# Changing an antibody Fv against an antitoxin-family protein

The target is an antitoxin Xre/MbcA/ParS-like toxin-binding domain-containing protein.

Target sequence: MTAEALAGRPHSRRTKPAASAAKSAAASRLAHIGTAGLGAQEDDLTFFLGLAPTEQSRLIRDGMEAVIVSRIATELLEIPVQTLLASLRLPSSTINRKIAQGERLSAGESDRAARTMLIYAQAKDVLEDGRLAAEWLLRPSVELGGERPLDTLDTQTGFDRVRDILVRLEHGVTV

Starting Fv, with heavy (H:) and light (L:) chains each numbered sequentially: VH: QVQLKESGPGLVAPSQSLSITCTVSGFSLTSYRVNWVRQPPGKGLEWLGMILGAGITNYNSALKSRLSISKDNSKSQVFLKMNSLHTDDTARYYCARTERPFLAYWGQGTTLTVSS VL: DIQMTQSPASLSASVGETVTITCRASGNIINSLAWYQQKQGKSPQLLVYYASKLADGVPSRFSGSGSGTQYSLKINSLQPEDFGSYYCQHSFAIPLTFGGGTKLEIK

Predicted complex (target, then binder):
């Protein structure tokens, strides 16, 4: 499941754009996502989750600022950047260079970052605690064959399985 | 208020084993990660390893064969165990809580002397 | 493993001076760097995280800078309470390696 599947949630209502200036302002904000200042831990997450599904898809296809990977690792999960890269099967030398040079992620790399943010947000909502959500993502799961949820987000199939676990947990269904 | 306090045997003979306890208060071990760091007399800091809220451990590879970190969440205690002690293991041992994977809260440390 | 080379190993300065301590990583650590102060007989205390962010309660005369493999800690208008040892540490990858330390002595 891509970030687009979660974007279908009821927050997808959009106001009618008044003019091309409104679309230009939104595009400008999208270009800067992932570069928000420190101390605003959930600004980029909240902004991304509030986007309409078509805008989430466009951000992923256009590529997020590569620094979002380091922010997910340090601000959401509180893990080393290299740990996140290994879990998402992202090539560390390429991603490190992109972060250092202020470059954008590829669409595939952005999709993995988006999946991580979406699962973190859902886990936080279910567990009602961001730190417990981060720990849950790192805990090996029998339902995932002993893998950590974070380690399965490099594929859409893994994302769908983790999302399904969280849906069942939210509704009290034991799996 | 966040606090960490180490307690250990103080003096241990070579080839014996070490067990140091870090007792924490003001936070839950299920949500926070605890690191062990040591400092030989007059020398710098050496990271030994950590235990995650979920109970998974990471170790300094140079010491991994001799180290074990565990915890008891209900007692708010983290344990460092080290086997086959050398005089080179003489150091002050600290526990510290991870914050945005940096070490914001430290215990006072406890001194271990390894001597005949 | 990423190694941290810290310099100088020791430094003497007078109150009111500005000093700079440097730390070089053997690979790009992407601002995943902290600075700690350790006063004689005390535990380390976090001064700077993410290369440039001051920890709570740290005076603004401290500042961190750098990127990639090169990082610096600057202390403006040195005060008597600033003497002690300073350590950098990366948190980019396991193991979370410290620099060798800098002992700052006030003349």

Every complex here is modelled, and every binding outcome is computed rather than measured.

## Mutant 1: L:F92I

L:Phe92 in CDR-L3 forms backbone hydrogen bonds with target Val81 and Gln82, and rests against both and against target Asn96. Would L:F92I make binding worse or better?

Prediction: Far worse than the starting design. The mutant cannot be placed reliably on the target. Isoleucine probably cannot replace the broad ring, and its branching may disturb the backbone pairing.

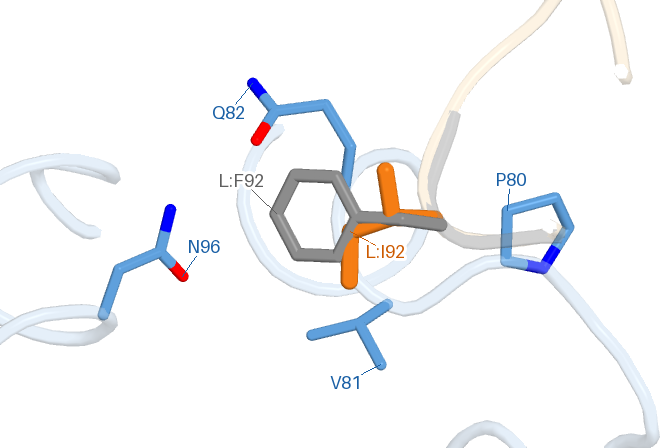
L:F92I overlaid on the earlier pose, with the old side chain gray, the new one orange, and target Val81, Gln82 and Asn96 blue. In every panel, a dashed line is a polar contact in that particular model; the text follows the consensus of the predictions, so the two can differ.

## Mutant 2: L:I30D

L:Ile30 in CDR-L1 lies against Asn96 and Ile99 on a target helix. How does L:I30D alter binding?

Prediction: It erodes binding severely, leaving no dependable binding mode. A carboxylate is costly to strip of water and likely a poor partner for target Ile99.

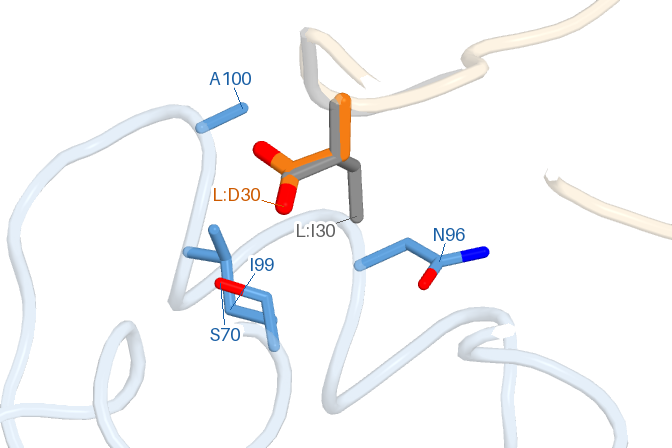
L:I30D overlaid on the earlier pose, near target Asn96 and Ile99.

## Mutant 3: H:G53F

The backbone of H:Gly53 in CDR-H2 hydrogen-bonds to target Glu135. What would you expect from H:G53F?

Prediction: Expect much weaker binding. No convincing complex forms, perhaps because the loop needs glycine's small size or backbone freedom to approach the target helix.

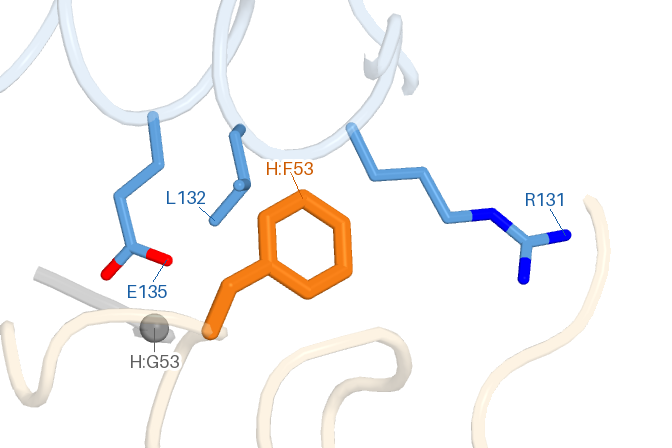
H:G53F with target Arg131, Leu132 and Glu135.

## Mutant 4: L:I30R

The running best still has L:Ile30 against target Asn96 and Ile99. Would a positive charge, L:I30R, hurt or help?

Prediction: It hurts greatly, and the binder's placement becomes uncertain. With both charges disfavored, the loss of isoleucine's compact nonpolar fit seems the common cause.

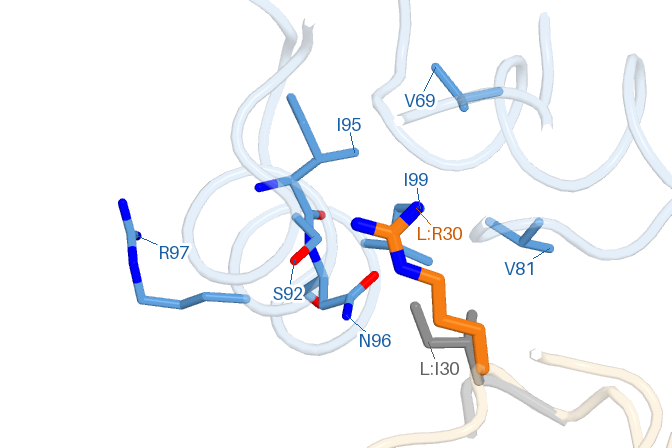
L:I30R overlaid on the earlier pose, near target Ile95, Asn96 and Ile99.

## Mutant 5: L:L96Y

L:Leu96 in CDR-L3 only grazes Pro80 in a target loop. What does L:L96Y do to binding?

Prediction: It boosts binding, and this mutant becomes the running best. L:Tyr96 sits against target Pro80, and H:Arg100 gains packing with target Glu78. Aromatic rings pair well with proline, and tyrosine plausibly fills a gap that leucine leaves.

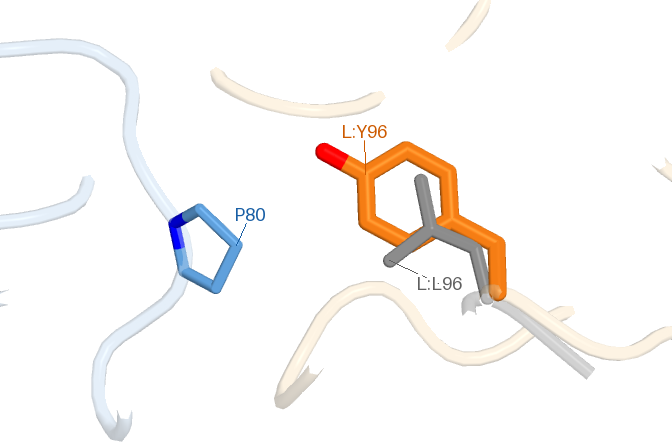
L:L96Y with target Pro80.

## Mutant 6: H:A54W

H:Ala54 in CDR-H2 makes backbone hydrogen bonds to target Glu135 and Arg139 and nestles against the latter. What should follow from H:A54W?

Prediction: Much weaker binding. Tryptophan touches target Leu132, Trp136 and Arg139 and keeps the Glu135 bond, but loses the bond to Arg139. H:Ser31 gains a hydrogen bond to target Asp129, and H:Leu52 meets target Glu135. These contacts do not readily explain the large drop, though crowding might.

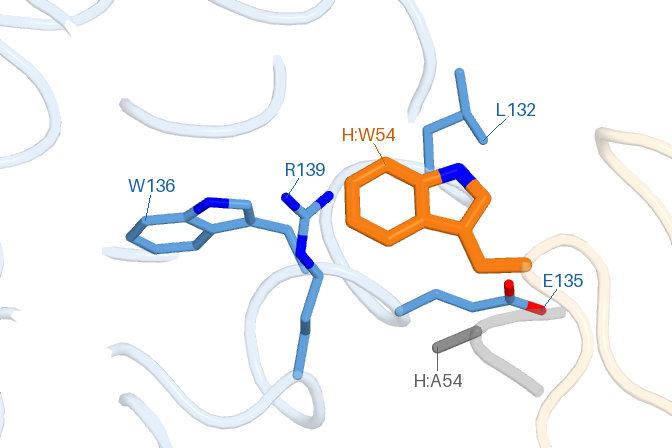
H:A54W with target Leu132, Glu135, Trp136 and Arg139.

## Mutant 7: L:I30L

L:I30L swaps the isoleucine beside target Asn96 and Ile99 for its isomer. Would the binder fare worse or better?

Prediction: Far worse, with no trustworthy placement. Hydrophobicity alone appears insufficient: all three replacements point to a need for isoleucine's particular β-branched shape.

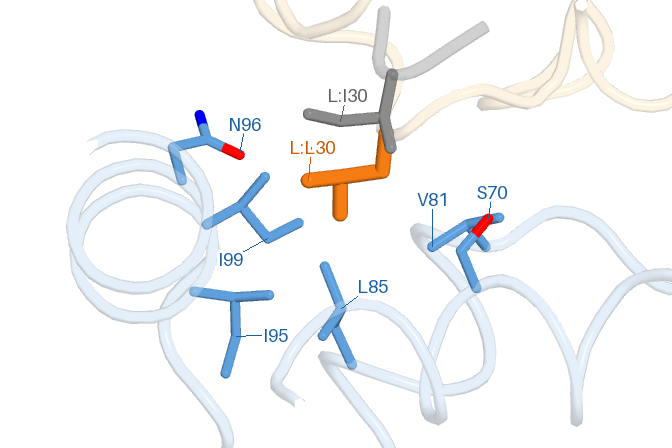
L:I30L with target Val81, Asn96 and Ile99.

## Mutant 8: H:R100N

H:Arg100 in CDR-H3 leans on target Glu78 and hydrogen-bonds to it through the backbone. How does H:R100N affect binding?

Prediction: It erodes binding sharply, and no clear pose emerges. Asparagine could offer the same backbone bond, so arginine's reach and positive charge probably matter beside this acidic patch.

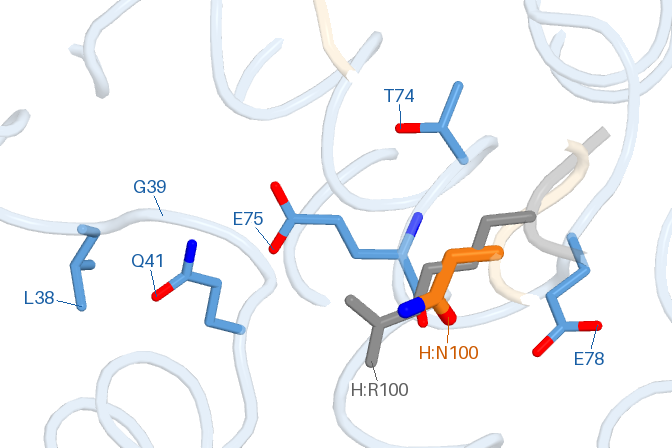
H:R100N with target Thr74, Glu75 and Glu78.

## Mutant 9: L:I94P

L:Ile94 in CDR-L3 contacts target Pro80. What would you expect if L:I94P were applied?

Prediction: Expect weaker binding. The binder adopts a different pose, with L:Pro94 against target Thr74 and Glu75. Proline restricts the backbone and offers less reach, which may undo the fit around target Pro80.

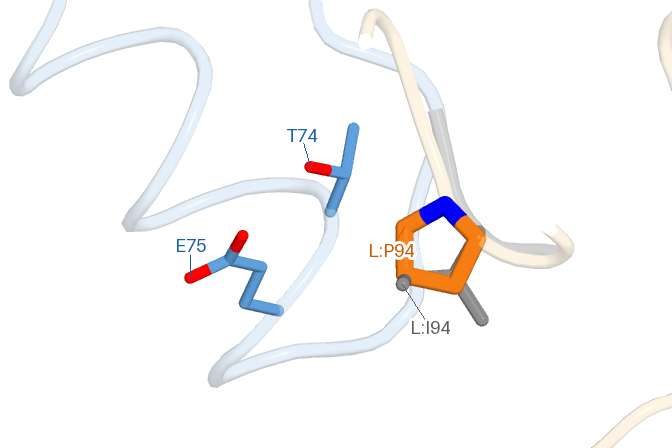
L:I94P near target Thr74 and Glu75, with the earlier binder overlaid on the new pose.

## Mutant 10: H:R33V

H:Arg33 in CDR-H1 hydrogen-bonds to the backbone of target Leu77 and Glu78, lies against Glu78, and forms a salt bridge with target Glu135. Would H:R33V make binding worse or better?

Prediction: Far worse. Valine merely brushes target Glu135. A short nonpolar side chain presumably cannot tie these two parts of the target together.

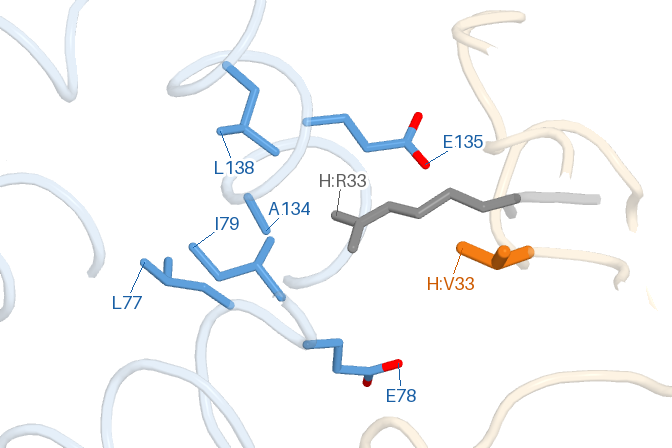
H:R33V with target Leu77, Glu78 and Glu135.

## Mutant 11: H:I56V

H:Ile56 in CDR-H2 rests on target Leu138. Briefly, how does H:I56V change binding?

Prediction: It leaves binding about as is, and the running best keeps isoleucine. Valine only skims target Leu138 and Pro140, suggesting that the lost packing contributes little.

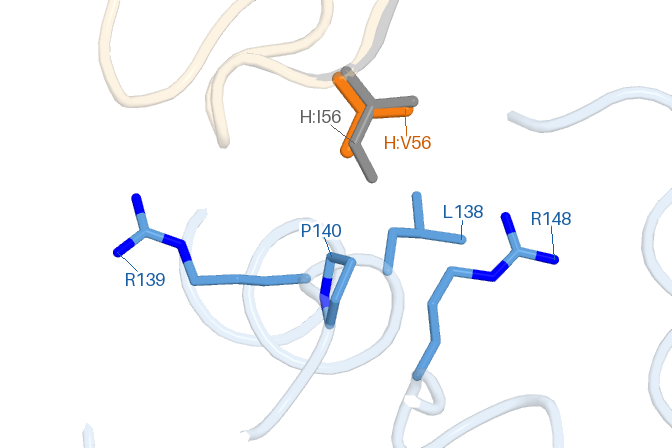
H:I56V with target Leu138 and Pro140.

## Mutant 12: H:R33I

H:Arg33 still links target Leu77 and Glu78 to Glu135. What is likely with H:R33I?

Prediction: Weaker binding than the running best. Isoleucine scarcely reaches target Glu78 and Glu135, while H:Leu52 gains contact with Glu135. That packing may make the loss milder than with valine, but neither replacement supplies arginine's polar bonds.

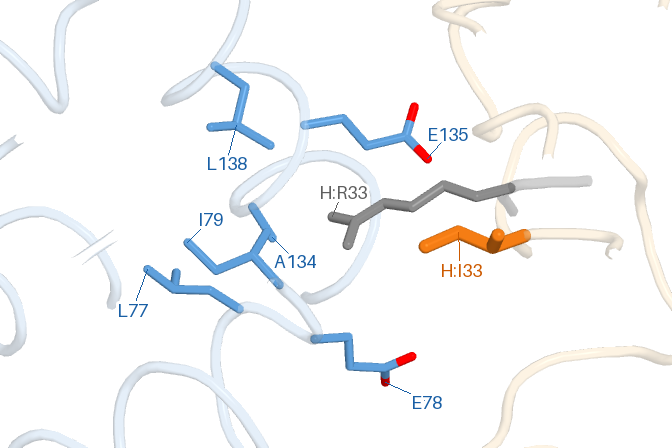
H:R33I with target Leu77, Glu78 and Glu135.

## Mutant 13: L:I94Y

L:Ile94 shares target Pro80 with L:Tyr96. Would L:I94Y make binding worse or better?

Prediction: Better, so it joins L:L96Y in the running best. L:Tyr94 also lies against target Pro80. The partner is the same, so the gain may come from a flat aromatic face fitting the proline ring more closely.

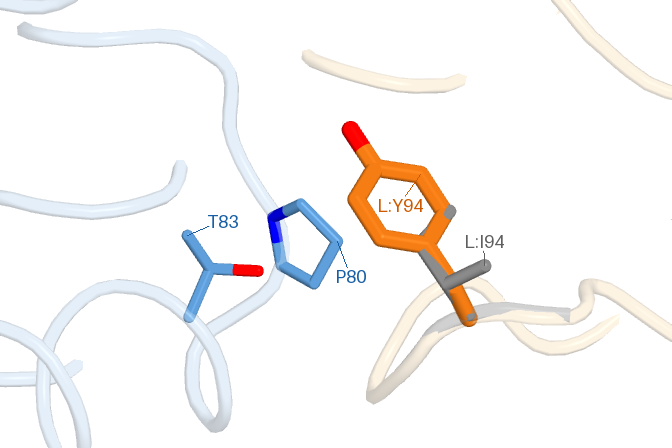
L:I94Y with target Pro80 and Thr83.

## Mutant 14: H:P101V

H:Pro101 in CDR-H3 touches target Thr74 and Glu78. What does H:P101V do to binding?

Prediction: It boosts binding and is carried forward. The pose shifts, H:Val101 keeps both contacts and adds target Ile79, and L:Tyr50 gains a hydrogen bond to target Thr74. A freer backbone and a branched nonpolar side chain may let the loop settle more snugly.

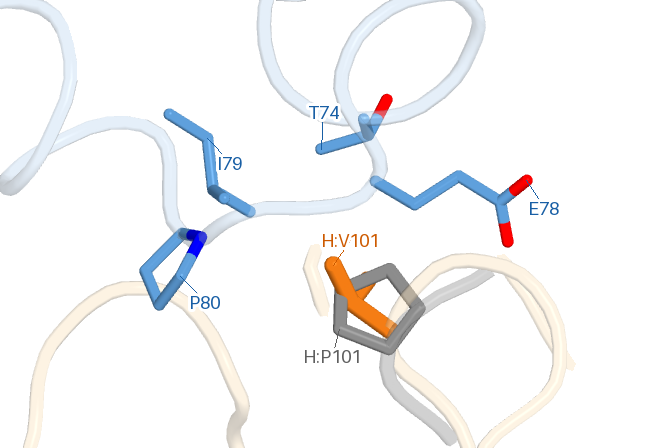
H:P101V near target Thr74, Glu78 and Ile79, with the earlier binder overlaid on the new pose.

## L:L96Y, L:I94Y and H:P101V together

The overall best design carries these three changes and is predicted to bind far better than the start, with a confidently modelled interface.

Final sequence: VH: QVQLKESGPGLVAPSQSLSITCTVSGFSLTSYRVNWVRQPPGKGLEWLGMILGAGITNYNSALKSRLSISKDNSKSQVFLKMNSLHTDDTARYYCARTERVFLAYWGQGTTLTVSS VL: DIQMTQSPASLSASVGETVTITCRASGNIINSLAWYQQKQGKSPQLLVYYASKLADGVPSRFSGSGSGTQYSLKINSLQPEDFGSYYCQHSFAYPYTFGGGTKLEIK

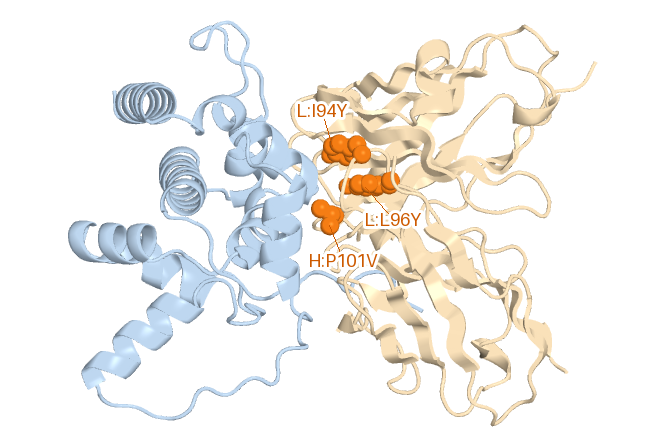
The final complex, with the target pale blue, the binder pale orange and the changed side chains as orange spheres.

## What this target wants

The predictions favor a binder built around the target's Glu78–Pro80 loop and its flanking helices. Tyrosines at L:94 and L:96 suit target Pro80, and valine at H:101 reaches target Ile79. L:Phe92 pairs its backbone with target Val81 and Gln82, while L:30 favors isoleucine specifically.

They also favor long, positive side chains at the acidic sites. In the final model, H:Arg33 bridges the target loop and Glu135, and H:Arg100 engages target Glu75 and Glu78. H:Tyr32 and H:Glu99 hold target Arg131, and L:Tyr50 bonds to target Thr74 and Glu75, though no mutant tests these three.

The predictions disfavor bulky rings at H:53 and H:54, shorter neutral replacements for either arginine, charge or leucine at L:30, isoleucine at L:92 and proline at L:94. At H:56, isoleucine and valine serve about equally.